Side-chain choices for a minibinder against a Romboutsia rhodanese domain

This site asks a binder to cover exposed, oily side chains while accommodating the positively charged lysines and arginine among them. The target is a rhodanese domain from Romboutsia, possibly part of a larger protein, and the binder is a helical miniprotein of 68 residues.

Target sequence: MYIKLEDIKDEVTIDVRSKEEFEKMPLFKYNVPVIDEKDHKLLKKYIMIAFPIILIGLIKNRKNIKRDLLRLSNNKEKTIVLGCSQGRLRSPIVAFYSRCLGIDTKILEGGIKQYFKPVKKGIKKWFSI

Starting binder sequence: HSPETKKKMKKMKKMYNKLMKKAYRMLKKLVKKVIKGEDADEDEVKDVAAVIMGLAYQGKIMEKLANQ

The two are predicted to dock like this:
Amino acid sequence: MYIKLEDIKDEVTIDVRSKEEFEKMPLFKYNVPVIDEKDHKLLKKYIMIAFPIILIGLIKNRKNIKRDLLRLSNNKEKTIVLGCSQGRLRSPIVAFYSRCLGIDTKILEGGIKQYFKPVKKGIKKWFSI
Amino acid sequence: HSPETKKKMKKMKKMYNKLMKKAYRMLKKLVKKVIKGEDADEDEVKDVAAVIMGLAYQGKIMEKLANQ
Repeated sequence: MYIKLEDIKDEVTIDVRSKEEFEKMPLFKYNVPVIDEKDHKLLKKYIMIAFPIILIGLIKNRKNIKRDLLRLSNNKEKTIVLGCSQGRLRSPIVAFYSRCLGIDTKILEGGIKQYFKPVKKGIKKWFSI
Repeated sequence: HSPETKKKMKKMKKMYNKLMKKAYRMLKKLVKKVIKGEDADEDEVKDVAAVIMGLAYQGKIMEKLANQ
């Protein structure tokens, strides 16, 4: 299920981008990376294999991701909203895993990057949810 | 592009697609284990990572060939 930023109420917001991406564009409150920055750079270099790269990242990091998603959802009691850059690959893949864990999971429609244009030095205060 | 270059590009695309199918087959097996709560074998993870790096290498060669 996709959700618009304006419709997010009580859901816990989780950015599944790399730590470096999160710190640069901190729209969401929490960060649970599916791939690290090394693998993110690999993904950008070889976009044709982006889906396999993200899947192997999920598999490699599954224990950390599970621990953090369960902690942030208060053991599946709270709905979470996952976000990545464009909402097309990383957040749907992590959402699939999150739903397999039994967590009520939504995906930020259009991703996080749309709220941070190339000159977005002061915008993060508007969108800290 | 010359007929010879087009033939090389078609052959490399076939190899790329074969490697991609292999990567997805291996990943599907690992994903099933993860969903069941089973541990993923580190050797299997290394094997699929190697196939993914092979895909990256083949894609780079295909890009260079297309830009000749």

At the start, the binder's first helix runs from target Met48, past Phe51, Pro52 and Ile59, to Phe96 and Tyr97. Its second helix lies against target Tyr46, Ile49, Pro52, Ile56 and Lys60. All structures and binding changes here are computed, with none measured in the lab. Each design is made from the best design so far and compared with it.

Design 1. Binder tyrosine 16, in the first helix, is mutated to leucine. Taken alone, this mutation is predicted to make binding far weaker. Tyr16 rests on target Met48, whereas the variant cannot be placed reliably on the target. Aromatic rings pair well with methionine's polarizable sulfur, an interaction that leucine probably fails to replace.

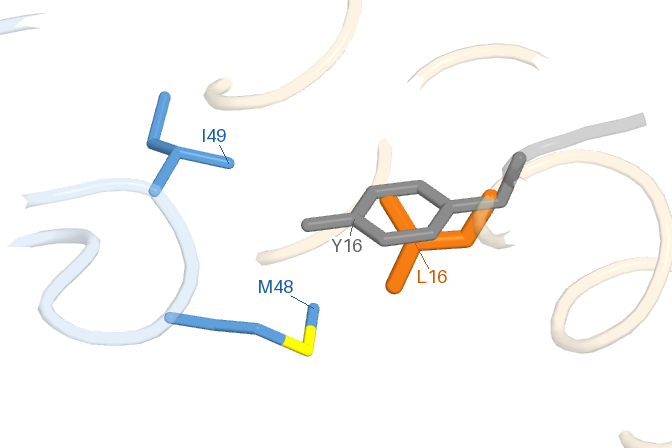
Binder tyrosine 16 to leucine, with the old side chain gray, the new one orange, and target Met48 and Ile49 blue. Here and below, any dashes link polar atoms that lie close in one sampled model; only those that persist from model to model count as bonds in the text.

Design 2. The binder's first helix takes three mutations: tyrosine 24 to lysine, leucine 30 to methionine and isoleucine 35 to methionine. Predicted affinity goes down. Originally, Tyr24 covers target Phe51 and Pro52, Leu30 meets target Ile59, and Ile35 meets target Phe96. The variant has no dependable modelled position. Flexible chains may fit these nonpolar spots less well, but this design cannot apportion blame.

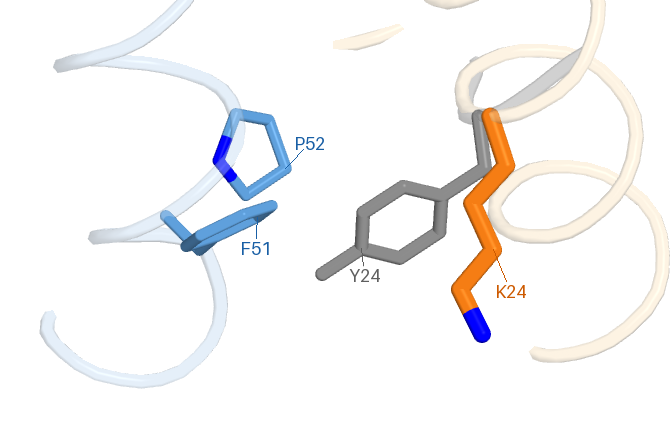
Binder tyrosine 24 to lysine near target Phe51 and Pro52, with the variant overlaid on the earlier pose.

Design 3. Binder valine 34, late in the first helix, becomes isoleucine. In terms of predicted binding, this is a step backward. Val34 nestles among target Ile59, Arg62 and Tyr97. One extra carbon may crowd that space, although the new complex is too uncertain to show a clash.

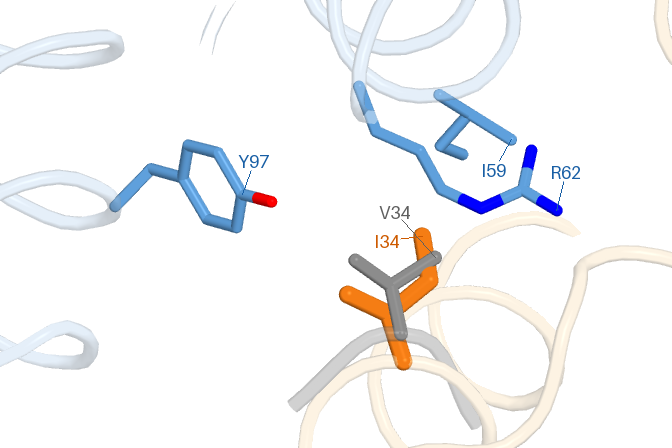
Binder valine 34 to isoleucine, overlaid on the earlier pose, with target Ile59, Arg62 and Tyr97.

Design 4. Following mutation of binder valine 34 to leucine, the complex is expected to be less stable. Again, no trustworthy arrangement replaces valine's fit against target Ile59, Arg62 and Tyr97. Leucine and isoleucine branch differently yet both lose, which points to size as the problem.

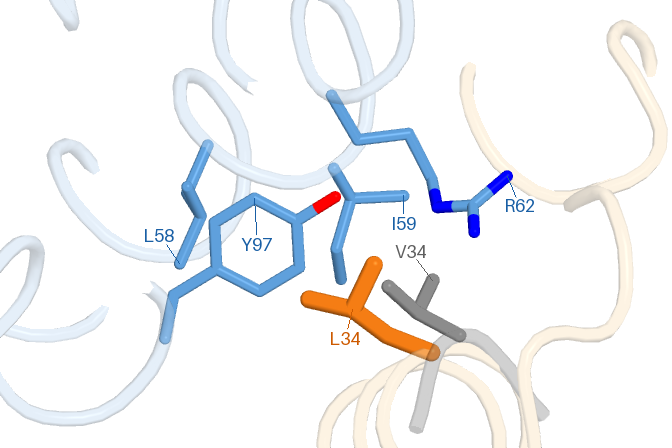
Binder valine 34 to leucine among target Leu58, Ile59, Arg62 and Tyr97.

Design 5. Binder tyrosine 24 becomes lysine, now by itself. From what the model says, this likely diminishes binding. Lysine's contacts are uncertain, but a charged, flexible chain seems a poor substitute for a ring over target Phe51 and Pro52. This mutation could account for the loss in design 2, though that does not show the methionines to be harmless.

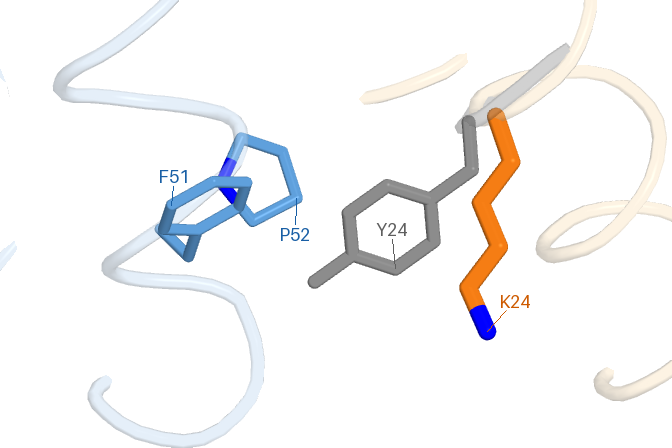
Binder tyrosine 24 to lysine beside target Phe51 and Pro52.

Design 6. Binder tyrosine 16 becomes isoleucine. As modelled, this variant may well bind less tightly than the best design so far. The ring against target Met48 is gone, and no convincing placement emerges. The penalty is smaller than with leucine, but both results suggest that hydrophobicity alone is insufficient here.

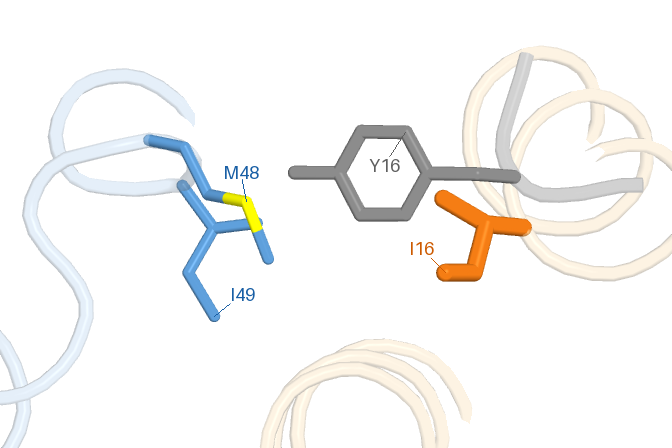
Binder tyrosine 16 to isoleucine beside target Met48 and Ile49.

Design 7. Binder tyrosine 24 becomes alanine, and predicted affinity falls. The variant's placement is unresolved, but a methyl group could hardly cover target Phe51 and Pro52 as tyrosine does. Since neutral alanine and charged lysine both lose, the missing ring is the simplest explanation.

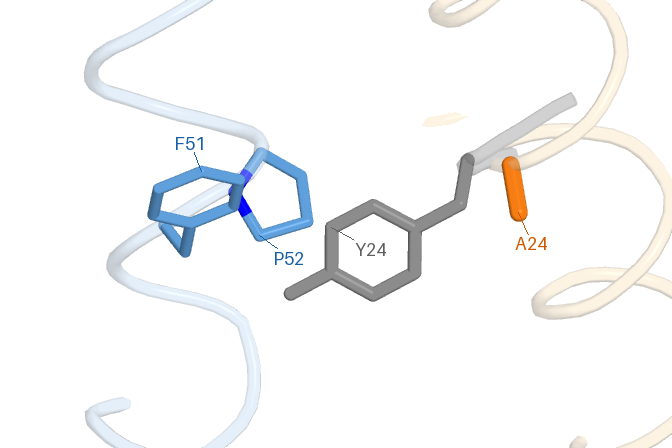
Binder tyrosine 24 to alanine beside target Phe51 and Pro52.

Design 8. Binder glycine 59, in the second helix, becomes leucine. For computed binding, this is a large improvement. Glycine makes no lasting contact, while leucine reaches target Tyr46, Met48 and Ile49, and binder Tyr16 now also touches target Ile49. Leucine probably fills a gap against this hydrophobic loop, and it also favors a helix more than glycine does. The mutation is carried forward.

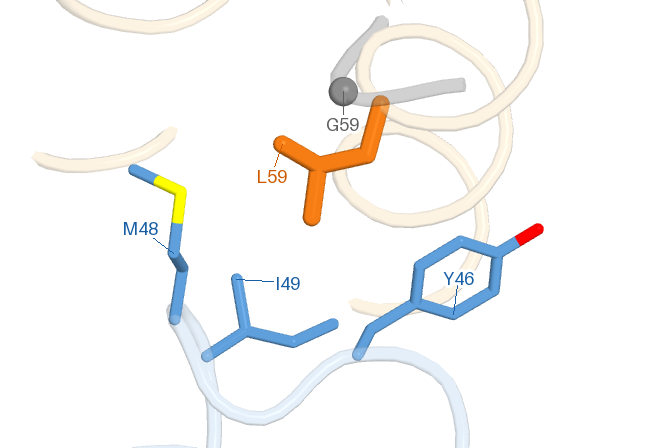
Binder glycine 59 to leucine with target Tyr46, Met48 and Ile49.

Design 9. After mutation of alanine 40 to isoleucine, in the loop between the binder's helices, the complex is predicted to be more stable. Alanine only grazes target Ile59 and Arg62. Isoleucine settles against that arginine, plausibly along its nonpolar stem. Binder Val31 also gains contact with target Ile59, while binder Asp39 loses its salt bridge to target Arg62. The added packing apparently outweighs that loss, and Ile40 is kept.

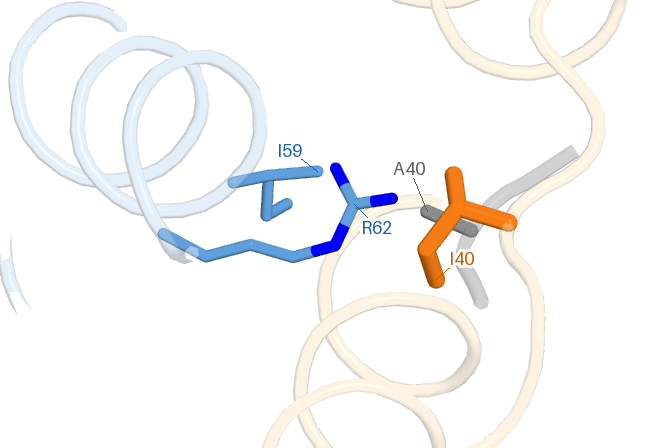
Binder alanine 40 to isoleucine with target Ile59 and Arg62.

Design 10. Binder isoleucine 35 becomes phenylalanine in the first helix, along with alanine 56 to phenylalanine and lysine 60 to methionine in the second. The model indicates that binding is likely much diminished. Phe35 keeps target Phe96 and Cys100 as neighbors and adds Leu58 and Tyr97. Binder Phe56 keeps target Tyr46 and adds Leu42, while binder Met60, like the lysine, only brushes Tyr46. Binder Met20 and Val31 gain contacts, and Val45 loses target Ile56. These mostly richer contacts do not explain the loss, though the bulky rings may strain the fit.

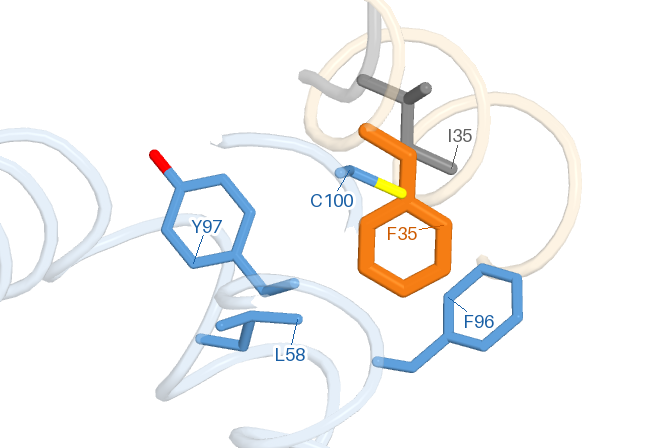
Binder isoleucine 35 to phenylalanine with target Leu58, Phe96, Tyr97 and Cys100.

Design 11. The binder mutations are methionine 12 to alanine in the first helix, isoleucine 40 to valine in the loop and valine 48 to threonine in the second helix. Taken together, they are predicted to tighten binding. Position 12 has no persistent target contact before or after, Val40 still meets target Arg62, and Thr48 still meets target Ile56. Binder Val45 shifts from target Ile56 and Lys60 to Ile59. The contacts offer no clear cause, and no single mutation can take the credit. All three are carried forward.

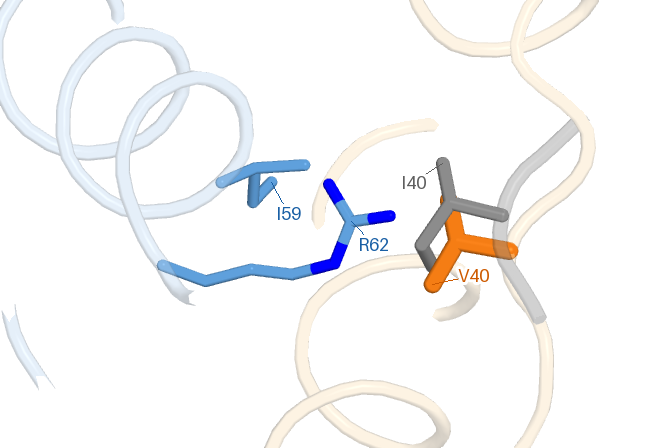
Binder isoleucine 40 to valine with target Ile59 and Arg62.

Design 12. Binder glutamate 63, late in the second helix, becomes tryptophan. Predicted affinity stays about the same. Glutamate hydrogen-bonds to target Tyr46, while tryptophan finds no regular partner. The bond seems to contribute little, perhaps because water competes for it. Glu63 stays.

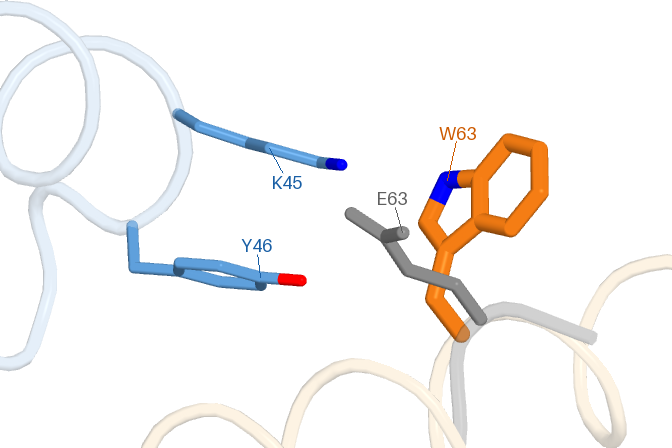
Binder glutamate 63 to tryptophan near target Lys45 and Tyr46.

Design 13. Mutating binder leucine 59 to valine is neither a clear gain nor a clear loss in modelled binding. Valine holds target Tyr46 and Met48 but no longer reaches Ile49. Elsewhere, binder Met20 picks up target Pro52, binder Lys60 picks up target Tyr46, and binder Val45 leaves target Ile59. A smaller hydrophobic residue appears adequate, possibly helped by these adjustments. Leu59 is retained.

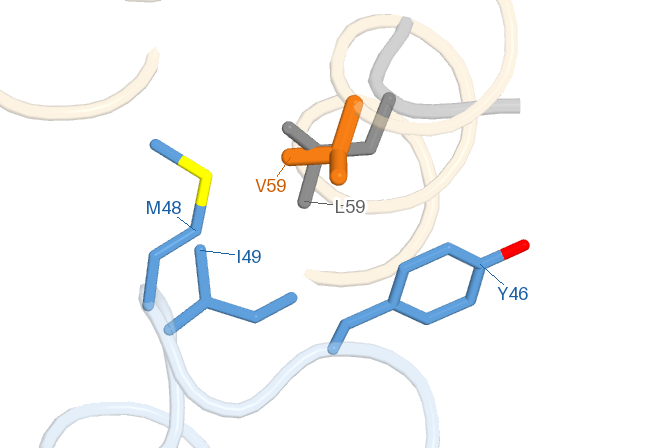
Binder leucine 59 to valine with target Tyr46, Met48 and Ile49.

Design 14. Following mutation of leucine 27 to glycine, in the binder's first helix, the computed complex is less stable. Leucine spans target Pro52, Leu55 and Ile56 at the center of the site, and glycine holds none of them. Binder Val31 gains target Leu55, apparently too little to offset a likely cavity and a floppier helix.

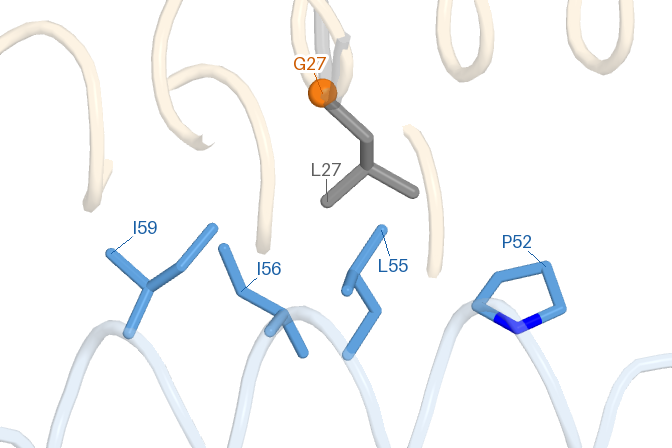
Binder leucine 27 to glycine with target Pro52, Leu55, Ile56 and Ile59.

Design 15. Binder tyrosine 24 becomes tryptophan. According to the model, this likely has little effect on binding. The larger ring stays on target Phe51 and trades Pro52 for target Leu55. Set beside lysine and alanine, this suggests that the position needs an aromatic surface but tolerates different shapes. Tyr24 remains.

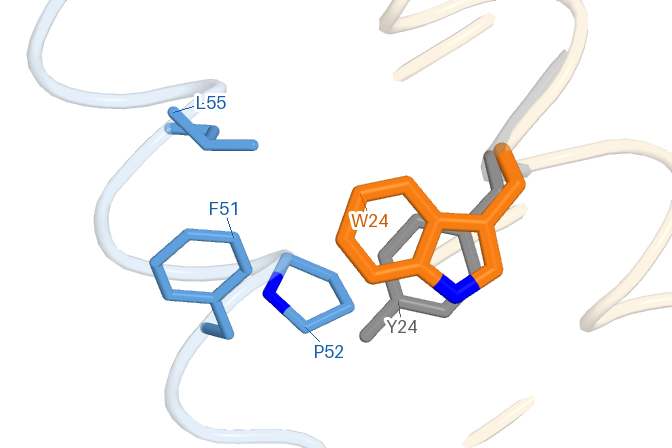
Binder tyrosine 24 to tryptophan with target Phe51, Pro52 and Leu55.

Design 16. The binder's second helix receives glutamate 42 to lysine, valine 45 to phenylalanine and leucine 55 to phenylalanine. This variant is expected to bind far less tightly than the best design so far. Beforehand, Glu42 forms a salt bridge with target Arg62, Val45 touches target Ile59, and binder Leu55 touches target Ile49. Afterward, the model cannot settle on a placement. Charge repulsion and crowding are both plausible, but cannot be separated here.

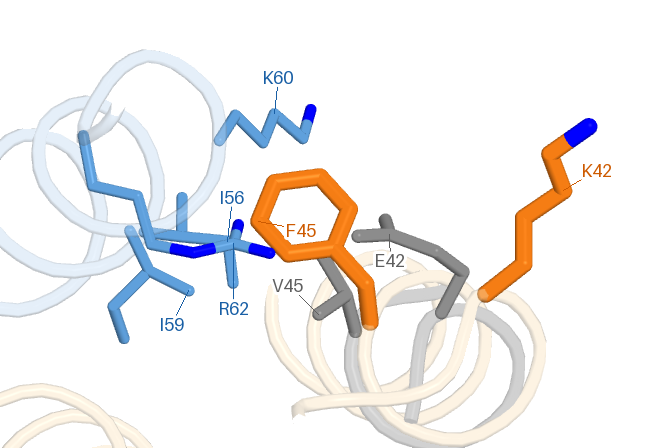
Binder valine 45 to phenylalanine and glutamate 42 to lysine, overlaid on the earlier pose, with target Ile56, Ile59, Lys60 and Arg62.

Design 17. Binder tyrosine 24 becomes lysine, valine 40 becomes lysine and leucine 59 becomes tyrosine. Predicted affinity drops sharply. The binder sits differently, with position 24 losing target Phe51 and Pro52 and position 40 losing target Arg62. Binder Tyr59 meets target Phe51 instead of Tyr46, Met48 and Ile49. Lys24 was unfavorable alone and probably contributes, but the shares of the other two mutations are unknown.

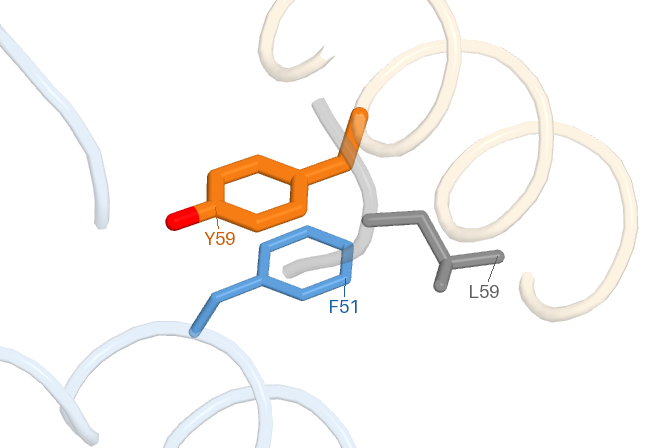
Binder leucine 59 to tyrosine near target Phe51, with the old binder overlaid on the new pose.

The best design overall is design 11, predicted to bind far better than the start. Its net mutations are methionine 12 to alanine, alanine 40 to valine, valine 48 to threonine and glycine 59 to leucine.

Final binder sequence: HSPETKKKMKKAKKMYNKLMKKAYRMLKKLVKKVIKGEDVDEDEVKDTAAVIMGLAYQLKIMEKLANQ

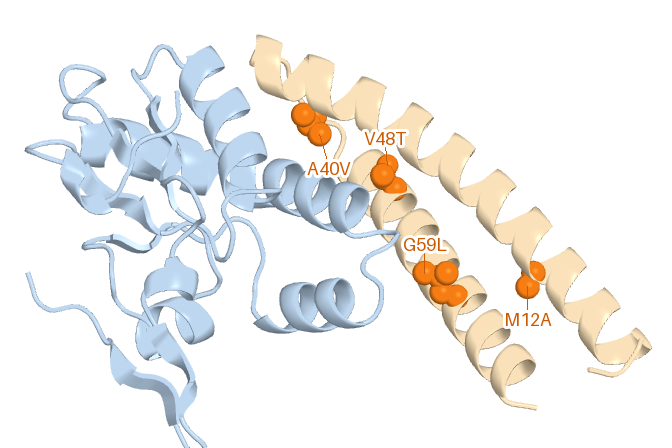
The whole final complex, with the target pale blue, the binder pale orange and side chains that differ from the start as orange spheres.

For this target, the predictions favor a continuous nonpolar face with carefully sized side chains. On the binder's first helix, that means tyrosine at 16 against target Met48 and Ile49, tyrosine or tryptophan at 24 over target Phe51, leucine at 27 in the center, and compact valine at 34. On the second helix, leucine or valine at 59 covers the target's loop around Tyr46 and Met48. In the binder's loop, isoleucine or valine at 40 leans on target Arg62. Binder Glu42 pairs with that arginine, though its value is never tested alone, whereas the hydrogen bond from binder Glu63 appears dispensable.

The predictions disfavor removing the rings at binder positions 16 and 24, emptying position 27 and enlarging position 34. Combinations that add several phenylalanines to the interface or put lysine near target Arg62 also fare poorly, although that evidence applies only to the mutations as groups.